Antibody substitutions against a gene transfer agent protein

How does an antibody hold a surface where oily side chains sit among arginines and exposed backbone? It has to cover the hydrocarbon without stripping water from polar groups that then find no partner. That is the problem posed by our target, a gene transfer agent protein. None of these antibodies has been made or assayed, so structures and outcomes alike are predictions.

Here is the target: MANPYAGEVALTVDGQTYAMKLTLGVLAELEHELEAGSLVAVVERFEAGQYRTRDVLLLLKAGLRGGGWTGQIGDLAQADIEGGPIHAARAAATLLARAFALPETASGP

And here is the starting antibody Fv: VH: QVQLVQSGAEVKKPGASVKVSCKASGYTFDMLLINWMRQAPGQGLEWMGWIEPFFDSATYADKFQGRVTFTLDTSISTAYMELSRLRSDDTAVYYCARMPIILSENDPEKWGQGTLVTVSS VL: DVVMTQSPLSLPVTLGQPASISCRSSQSLLFGGGNSYLHWYLQKPGQSPQLLIYLASKRAWGVPDRFSGSGSGTDFTLKISRVEAEDVGVYYCMQSFHDRFTFGQGTKLEIK

Numbering runs sequentially along each chain, without an antibody scheme. I label antibody residues heavy or light, and unlabelled residues belong to the target. Each variant is compared with the parent, meaning the best design so far.

1. We begin with heavy I102M, light G32Q and light G33D, which together are computed to be favorable. In CDR-H3, heavy Met102 keeps the contacts with Tyr51 and Ala93 but trades Phe46 and Ala89 for Arg90. In CDR-L1, light Gln32 adds a hydrogen bond to the Ala10 backbone, and light Asp33 reaches Thr94. These gains seem to outweigh losses elsewhere, including hydrogen bonds from heavy Met31 and heavy Asn106, though we cannot divide the credit. All three substitutions carry forward.

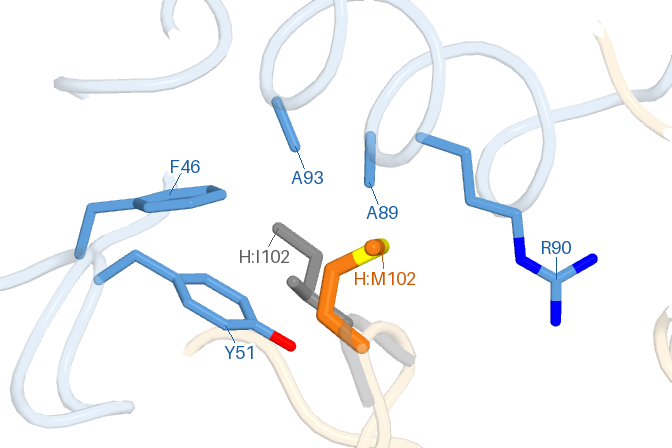
Heavy I102M beside Phe46, Tyr51, Ala89, Arg90 and Ala93, with the old side chain gray, the new one orange and target residues blue. Here and below, any dashes link polar atoms that lie close in one sampled model; the text counts only contacts that most of the models share.

2. For light F31P, the predicted effect is strongly negative. The parent's ring lies against His87, Arg90 and Ala91 on a target helix, while the variant has no reliable binding pose. Proline probably cannot cover that surface and may also distort the loop.

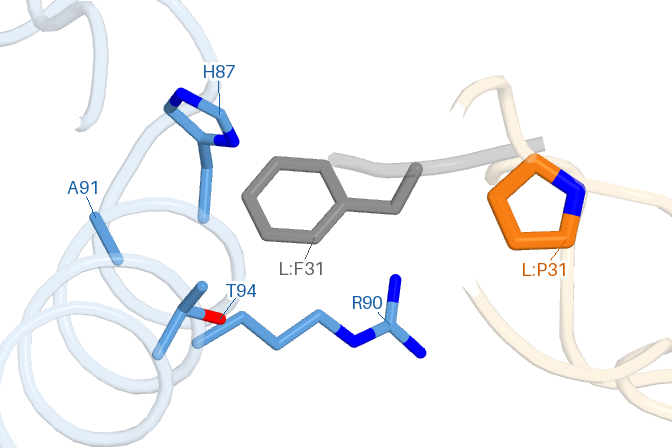
Light F31P with His87, Arg90, Ala91 and Thr94.

3. Combining heavy F54V, heavy D107T and light Y37H is computed to be unfavorable. In the parent, heavy Phe54 meets Thr53, heavy Asp107 grazes Gly49, and light Tyr37 rests on Arg90. The variant cannot be placed confidently, so which substitution does the harm remains open.

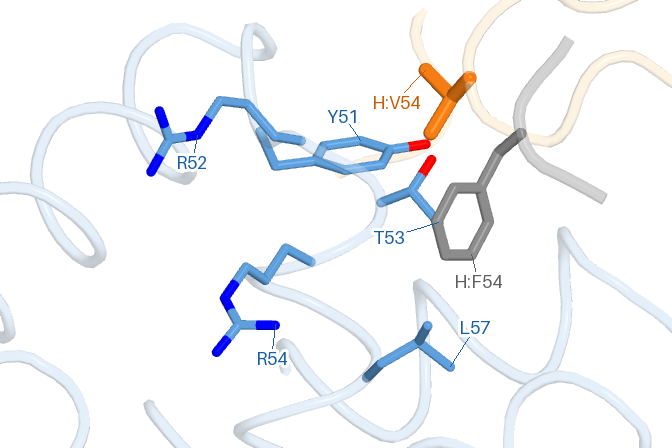
Heavy F54V near Tyr51, Arg52, Thr53, Arg54 and Leu57.

4. Light F31Q has a large negative predicted effect. No dependable pose emerges once the ring leaves His87, Arg90 and Ala91. Glutamine lacks proline's backbone constraint, so the two results together suggest that the missing aromatic packing is what matters.

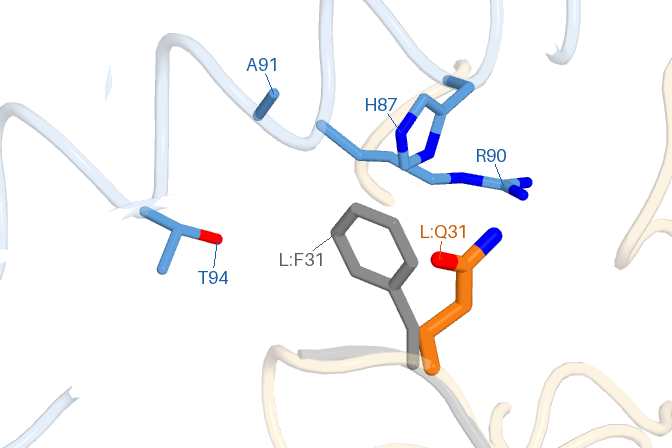
Light F31Q alongside His87, Arg90, Ala91 and Thr94.

5. Next come heavy D30T, heavy F54S and light Q32N, jointly computed to be very unfavorable. The original residues touch Arg52, Thr53 and Ala10, respectively. Asparagine may be too short to reach the Ala10 backbone as glutamine does, but with three substitutions and an uncertain pose, that is conjecture.

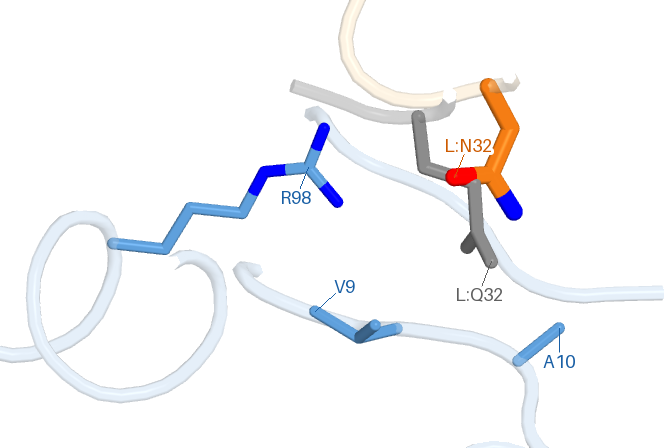
Light Q32N, overlaid on the parent's pose, with Val9, Ala10 and Arg98.

6. With heavy D30Q, heavy F54N and heavy I101Y, the predicted effect is sharply negative. Besides altering the partners of Arg52 and Thr53, this variant replaces heavy Ile101, which sits against Ala89 and makes a backbone hydrogen bond to Tyr51. Tyrosine might crowd that space, although we have no trustworthy pose to check.

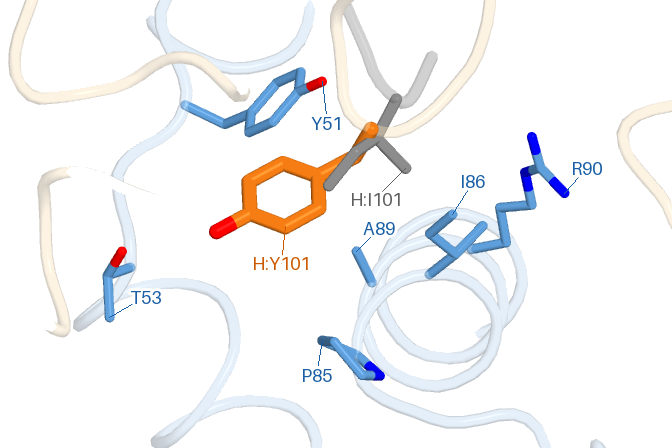
Heavy I101Y, overlaid on the parent's pose, among Tyr51, Ile86, Ala89 and Arg90.

7. Heavy F54P, light F31W and light Q32F are computed to be highly unfavorable as a set. The parent's contacts with Thr53, the Arg90 helix and Ala10 are all at stake, and the new arrangement is unresolved. Phenylalanine cannot supply glutamine's side-chain hydrogen bond, and proline restricts the backbone, so we cannot judge tryptophan separately.

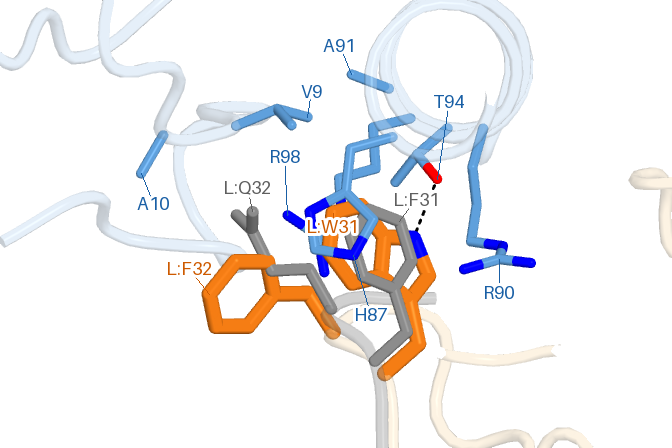
Light Q32F and light F31W with Val9, Ala10, His87, Arg90 and Arg98.

8. Taken alone, heavy D30F has a strongly negative predicted effect. The parent's aspartate lies against Arg52, whereas the variant finds no convincing pose. An acidic group plausibly suits this positively charged neighbor better than a bulky nonpolar ring.

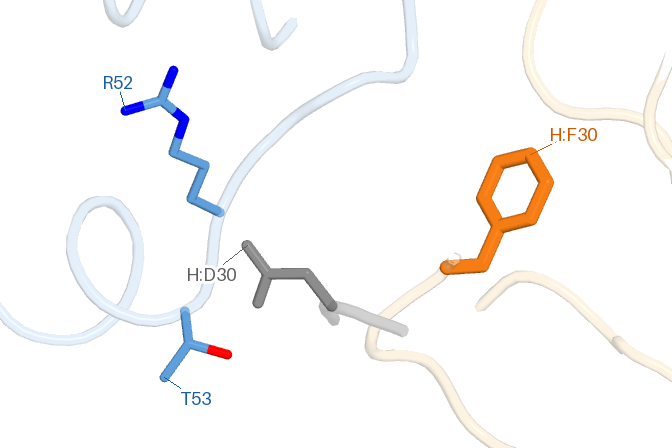
Heavy D30F, overlaid on the parent's pose, beside Arg52 and Thr53.

9. One position along, heavy M31N is computed to be strongly favorable. Methionine spreads across Tyr51, Arg52, Thr53 and Val56, while asparagine touches Gln50 instead. Meanwhile heavy Ile101 regains Ile86, and heavy Met102 picks up Ala89. My reading is that a smaller, polar residue suits this target loop and lets CDR-H3 settle against the helix. This variant becomes the parent.

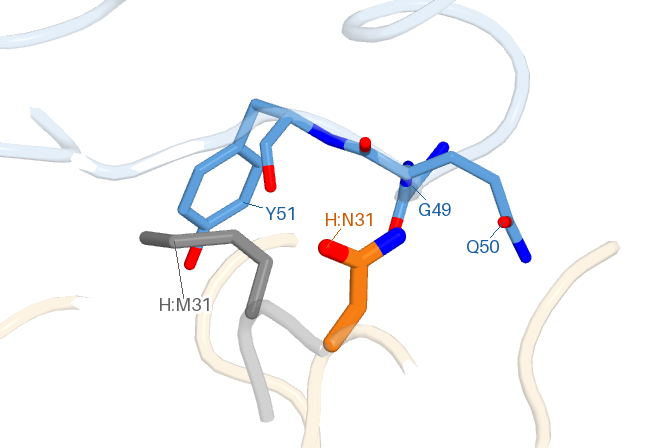
Heavy M31N, with the earlier binder overlaid on the new pose, near Gly49, Gln50 and Tyr51.

10. In CDR-L3, the predicted effect of light F101V is negative. Phenylalanine presses against Ile86, but valine makes no lasting target contact. Being hydrophobic is apparently insufficient here if the side chain is too short to reach its partner.

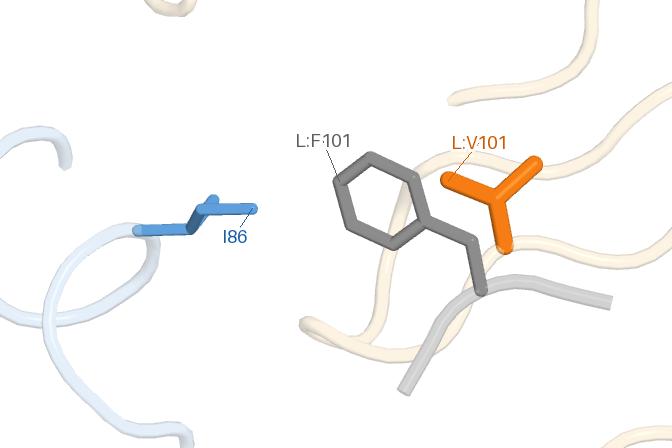
Light F101V with Ile86.

11. Heavy N31Q is computed to be roughly neutral. Both amides lie against Gln50, which suggests that this position tolerates extra length when the tip is polar. The parent keeps asparagine.

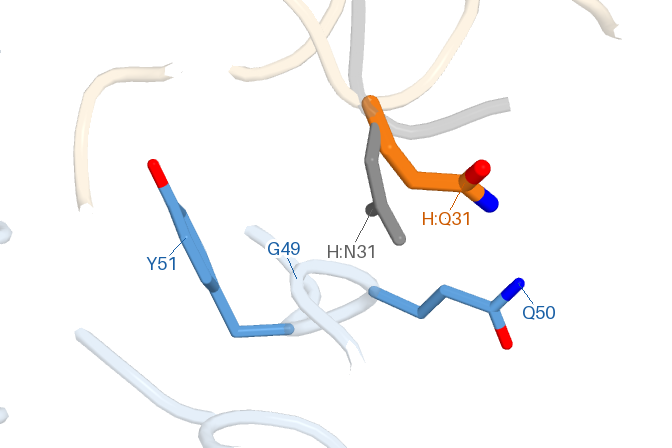
Heavy N31Q near Gly49, Gln50 and Tyr51.

12. Light F97M leaves the prediction essentially unchanged. The backbone hydrogen bond to Arg90 gives way to a glancing contact, with no evident cost. The ring seems dispensable here, but the substitution is not carried forward.

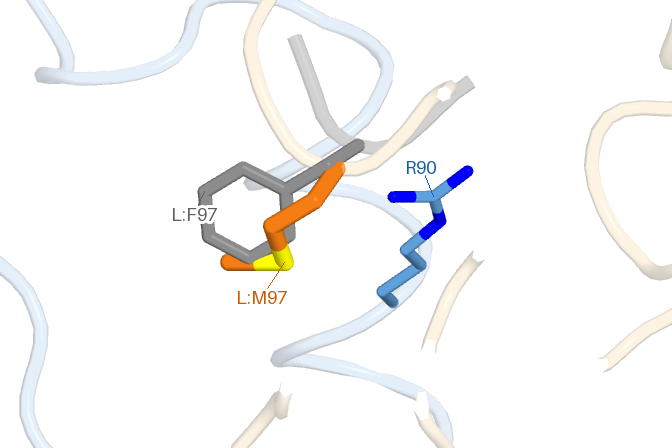
Light F97M beside Arg90.

13. For light Q32L, the predicted effect is large and negative. The main-chain hydrogen bond to Arg98 survives, but packing against Val9 and Ala10 disappears, along with the hydrogen bond to the Ala10 backbone. A new contact between heavy Phe55 and Leu57 does not compensate. Since leucine is similar in size, the likely loss is glutamine's amide, a natural partner for a strand's exposed backbone.

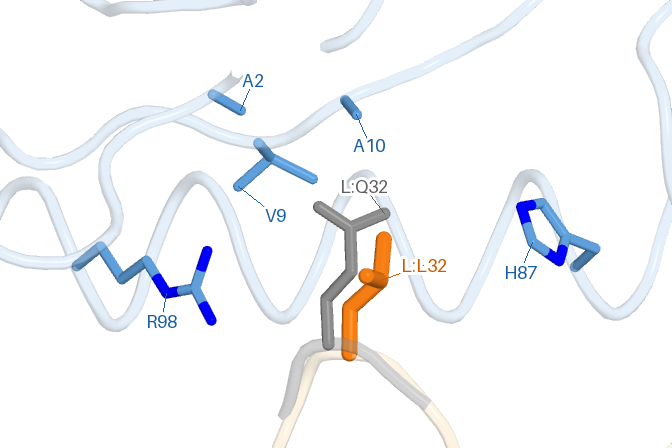
Light Q32L with Ala2, Val9, Ala10, His87 and Arg98.

14. Together, light D33Q, light S96I and light F97Y are computed to be very unfavorable. Light Gln33 now touches Pro4 and light Tyr97 engages His87, but light Ile96 lacks serine's side-chain hydrogen bond to Arg90. The pose shifts, separating light Phe31 from His87, heavy Trp50 from Pro85, and heavy Met102 from Ala89. The new contacts seem to come at the expense of the existing fit, though no single substitution can be blamed.

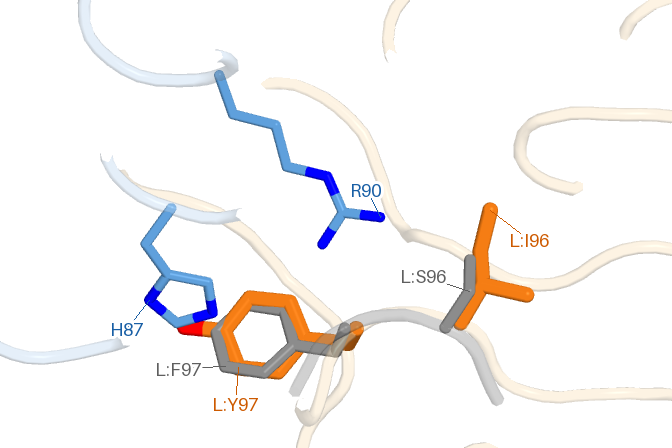
Light F97Y and light S96I beside His87 and Arg90.

15. Heavy F54G has a neutral predicted effect. Glycine gives up the packing against Thr53 but retains the backbone hydrogen bond to it. So this parent appears not to need the ring, which cautions against blaming its loss for the earlier combined variants. Phenylalanine stays in the parent.

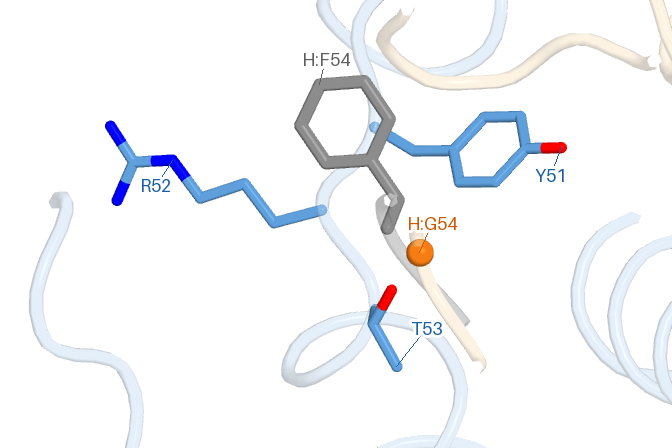
Heavy F54G with Tyr51, Arg52 and Thr53.

16. Nearby in CDR-H2, heavy E52S is computed to be favorable. Neither residue touches the target consistently, so direct contacts do not explain the result. Heavy Phe55 gains Ile86 as heavy Ile101 loses it, and perhaps removing a charge helps the loop settle near that nonpolar patch. Serine carries forward.

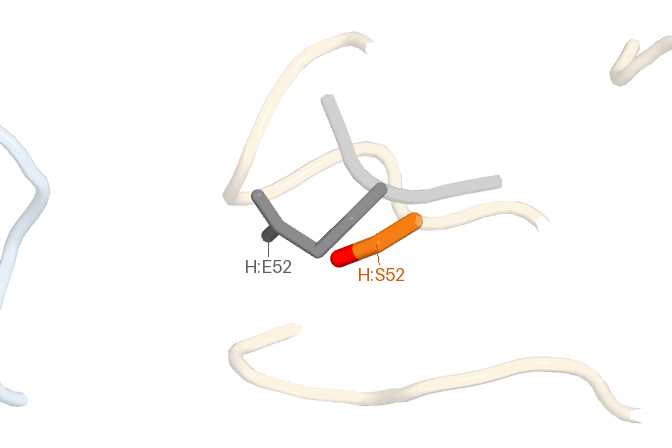
Heavy E52S, with no target residue close enough to draw.

17. Light N35L is computed to make little difference. Neither asparagine nor leucine holds a steady contact with the target, which probably explains the indifference to polarity. The parent stands.

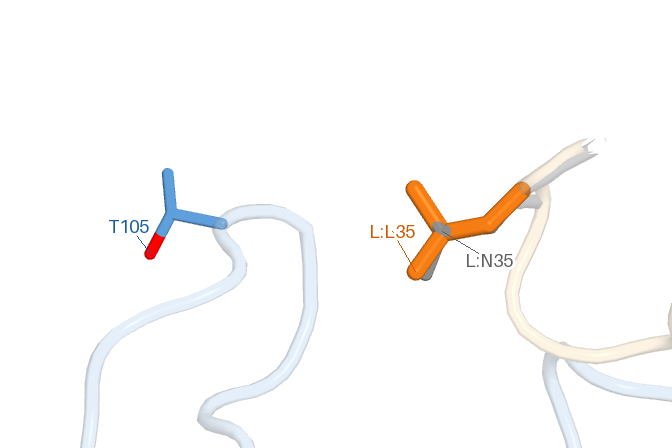
Light N35L with Thr105.

The best design overall is variant 16, carrying heavy M31N, heavy E52S, heavy I102M, light G32Q and light G33D. It is computed to be far more favorable than the start, and its interface is predicted with confidence.

Here is its sequence: VH: QVQLVQSGAEVKKPGASVKVSCKASGYTFDNLLINWMRQAPGQGLEWMGWISPFFDSATYADKFQGRVTFTLDTSISTAYMELSRLRSDDTAVYYCARMPIMLSENDPEKWGQGTLVTVSS VL: DVVMTQSPLSLPVTLGQPASISCRSSQSLLFQDGNSYLHWYLQKPGQSPQLLIYLASKRAWGVPDRFSGSGSGTDFTLKISRVEAEDVGVYYCMQSFHDRFTFGQGTKLEIK

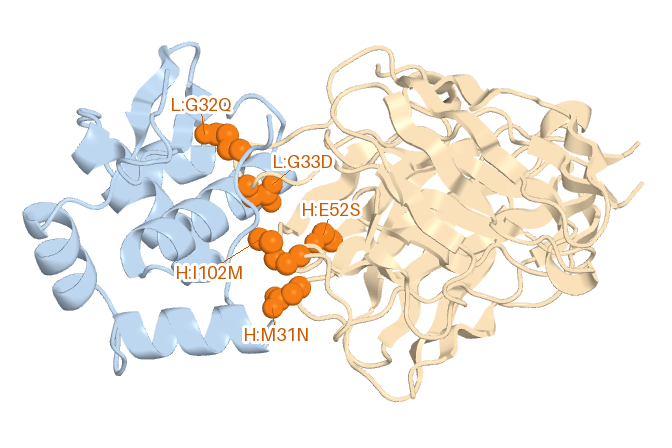
The final complex, with the target pale blue, the binder pale orange and side chains that differ from the start as orange spheres.

So what does this target want? Along the helix from Pro85 to Ala93, the predictions favor nonpolar cover with enough reach. Light Phe31 lies over His87, Arg90 and Ala91, while light Phe101 joins heavy Leu33, heavy Trp50 and heavy Phe55 around Ile86. Heavy Met102 bridges that helix and Tyr51, and light Tyr37 and light Ser96 attend to Arg90, although none of these three is varied alone.

Around that core, the predictions favor polar side chains: glutamine at light 32 for the Ala10 backbone, aspartate at heavy 30, an amide at heavy 31 beside the loop from Gly49 to Tyr51, and serine over glutamate at heavy 52. They allow some freedom at heavy 54, light 35 and light 97. They argue against removing the rings at light 31 and light 101, and against putting hydrophobic bulk at heavy 30, heavy 31 or light 32, where the target offers charge or bare backbone.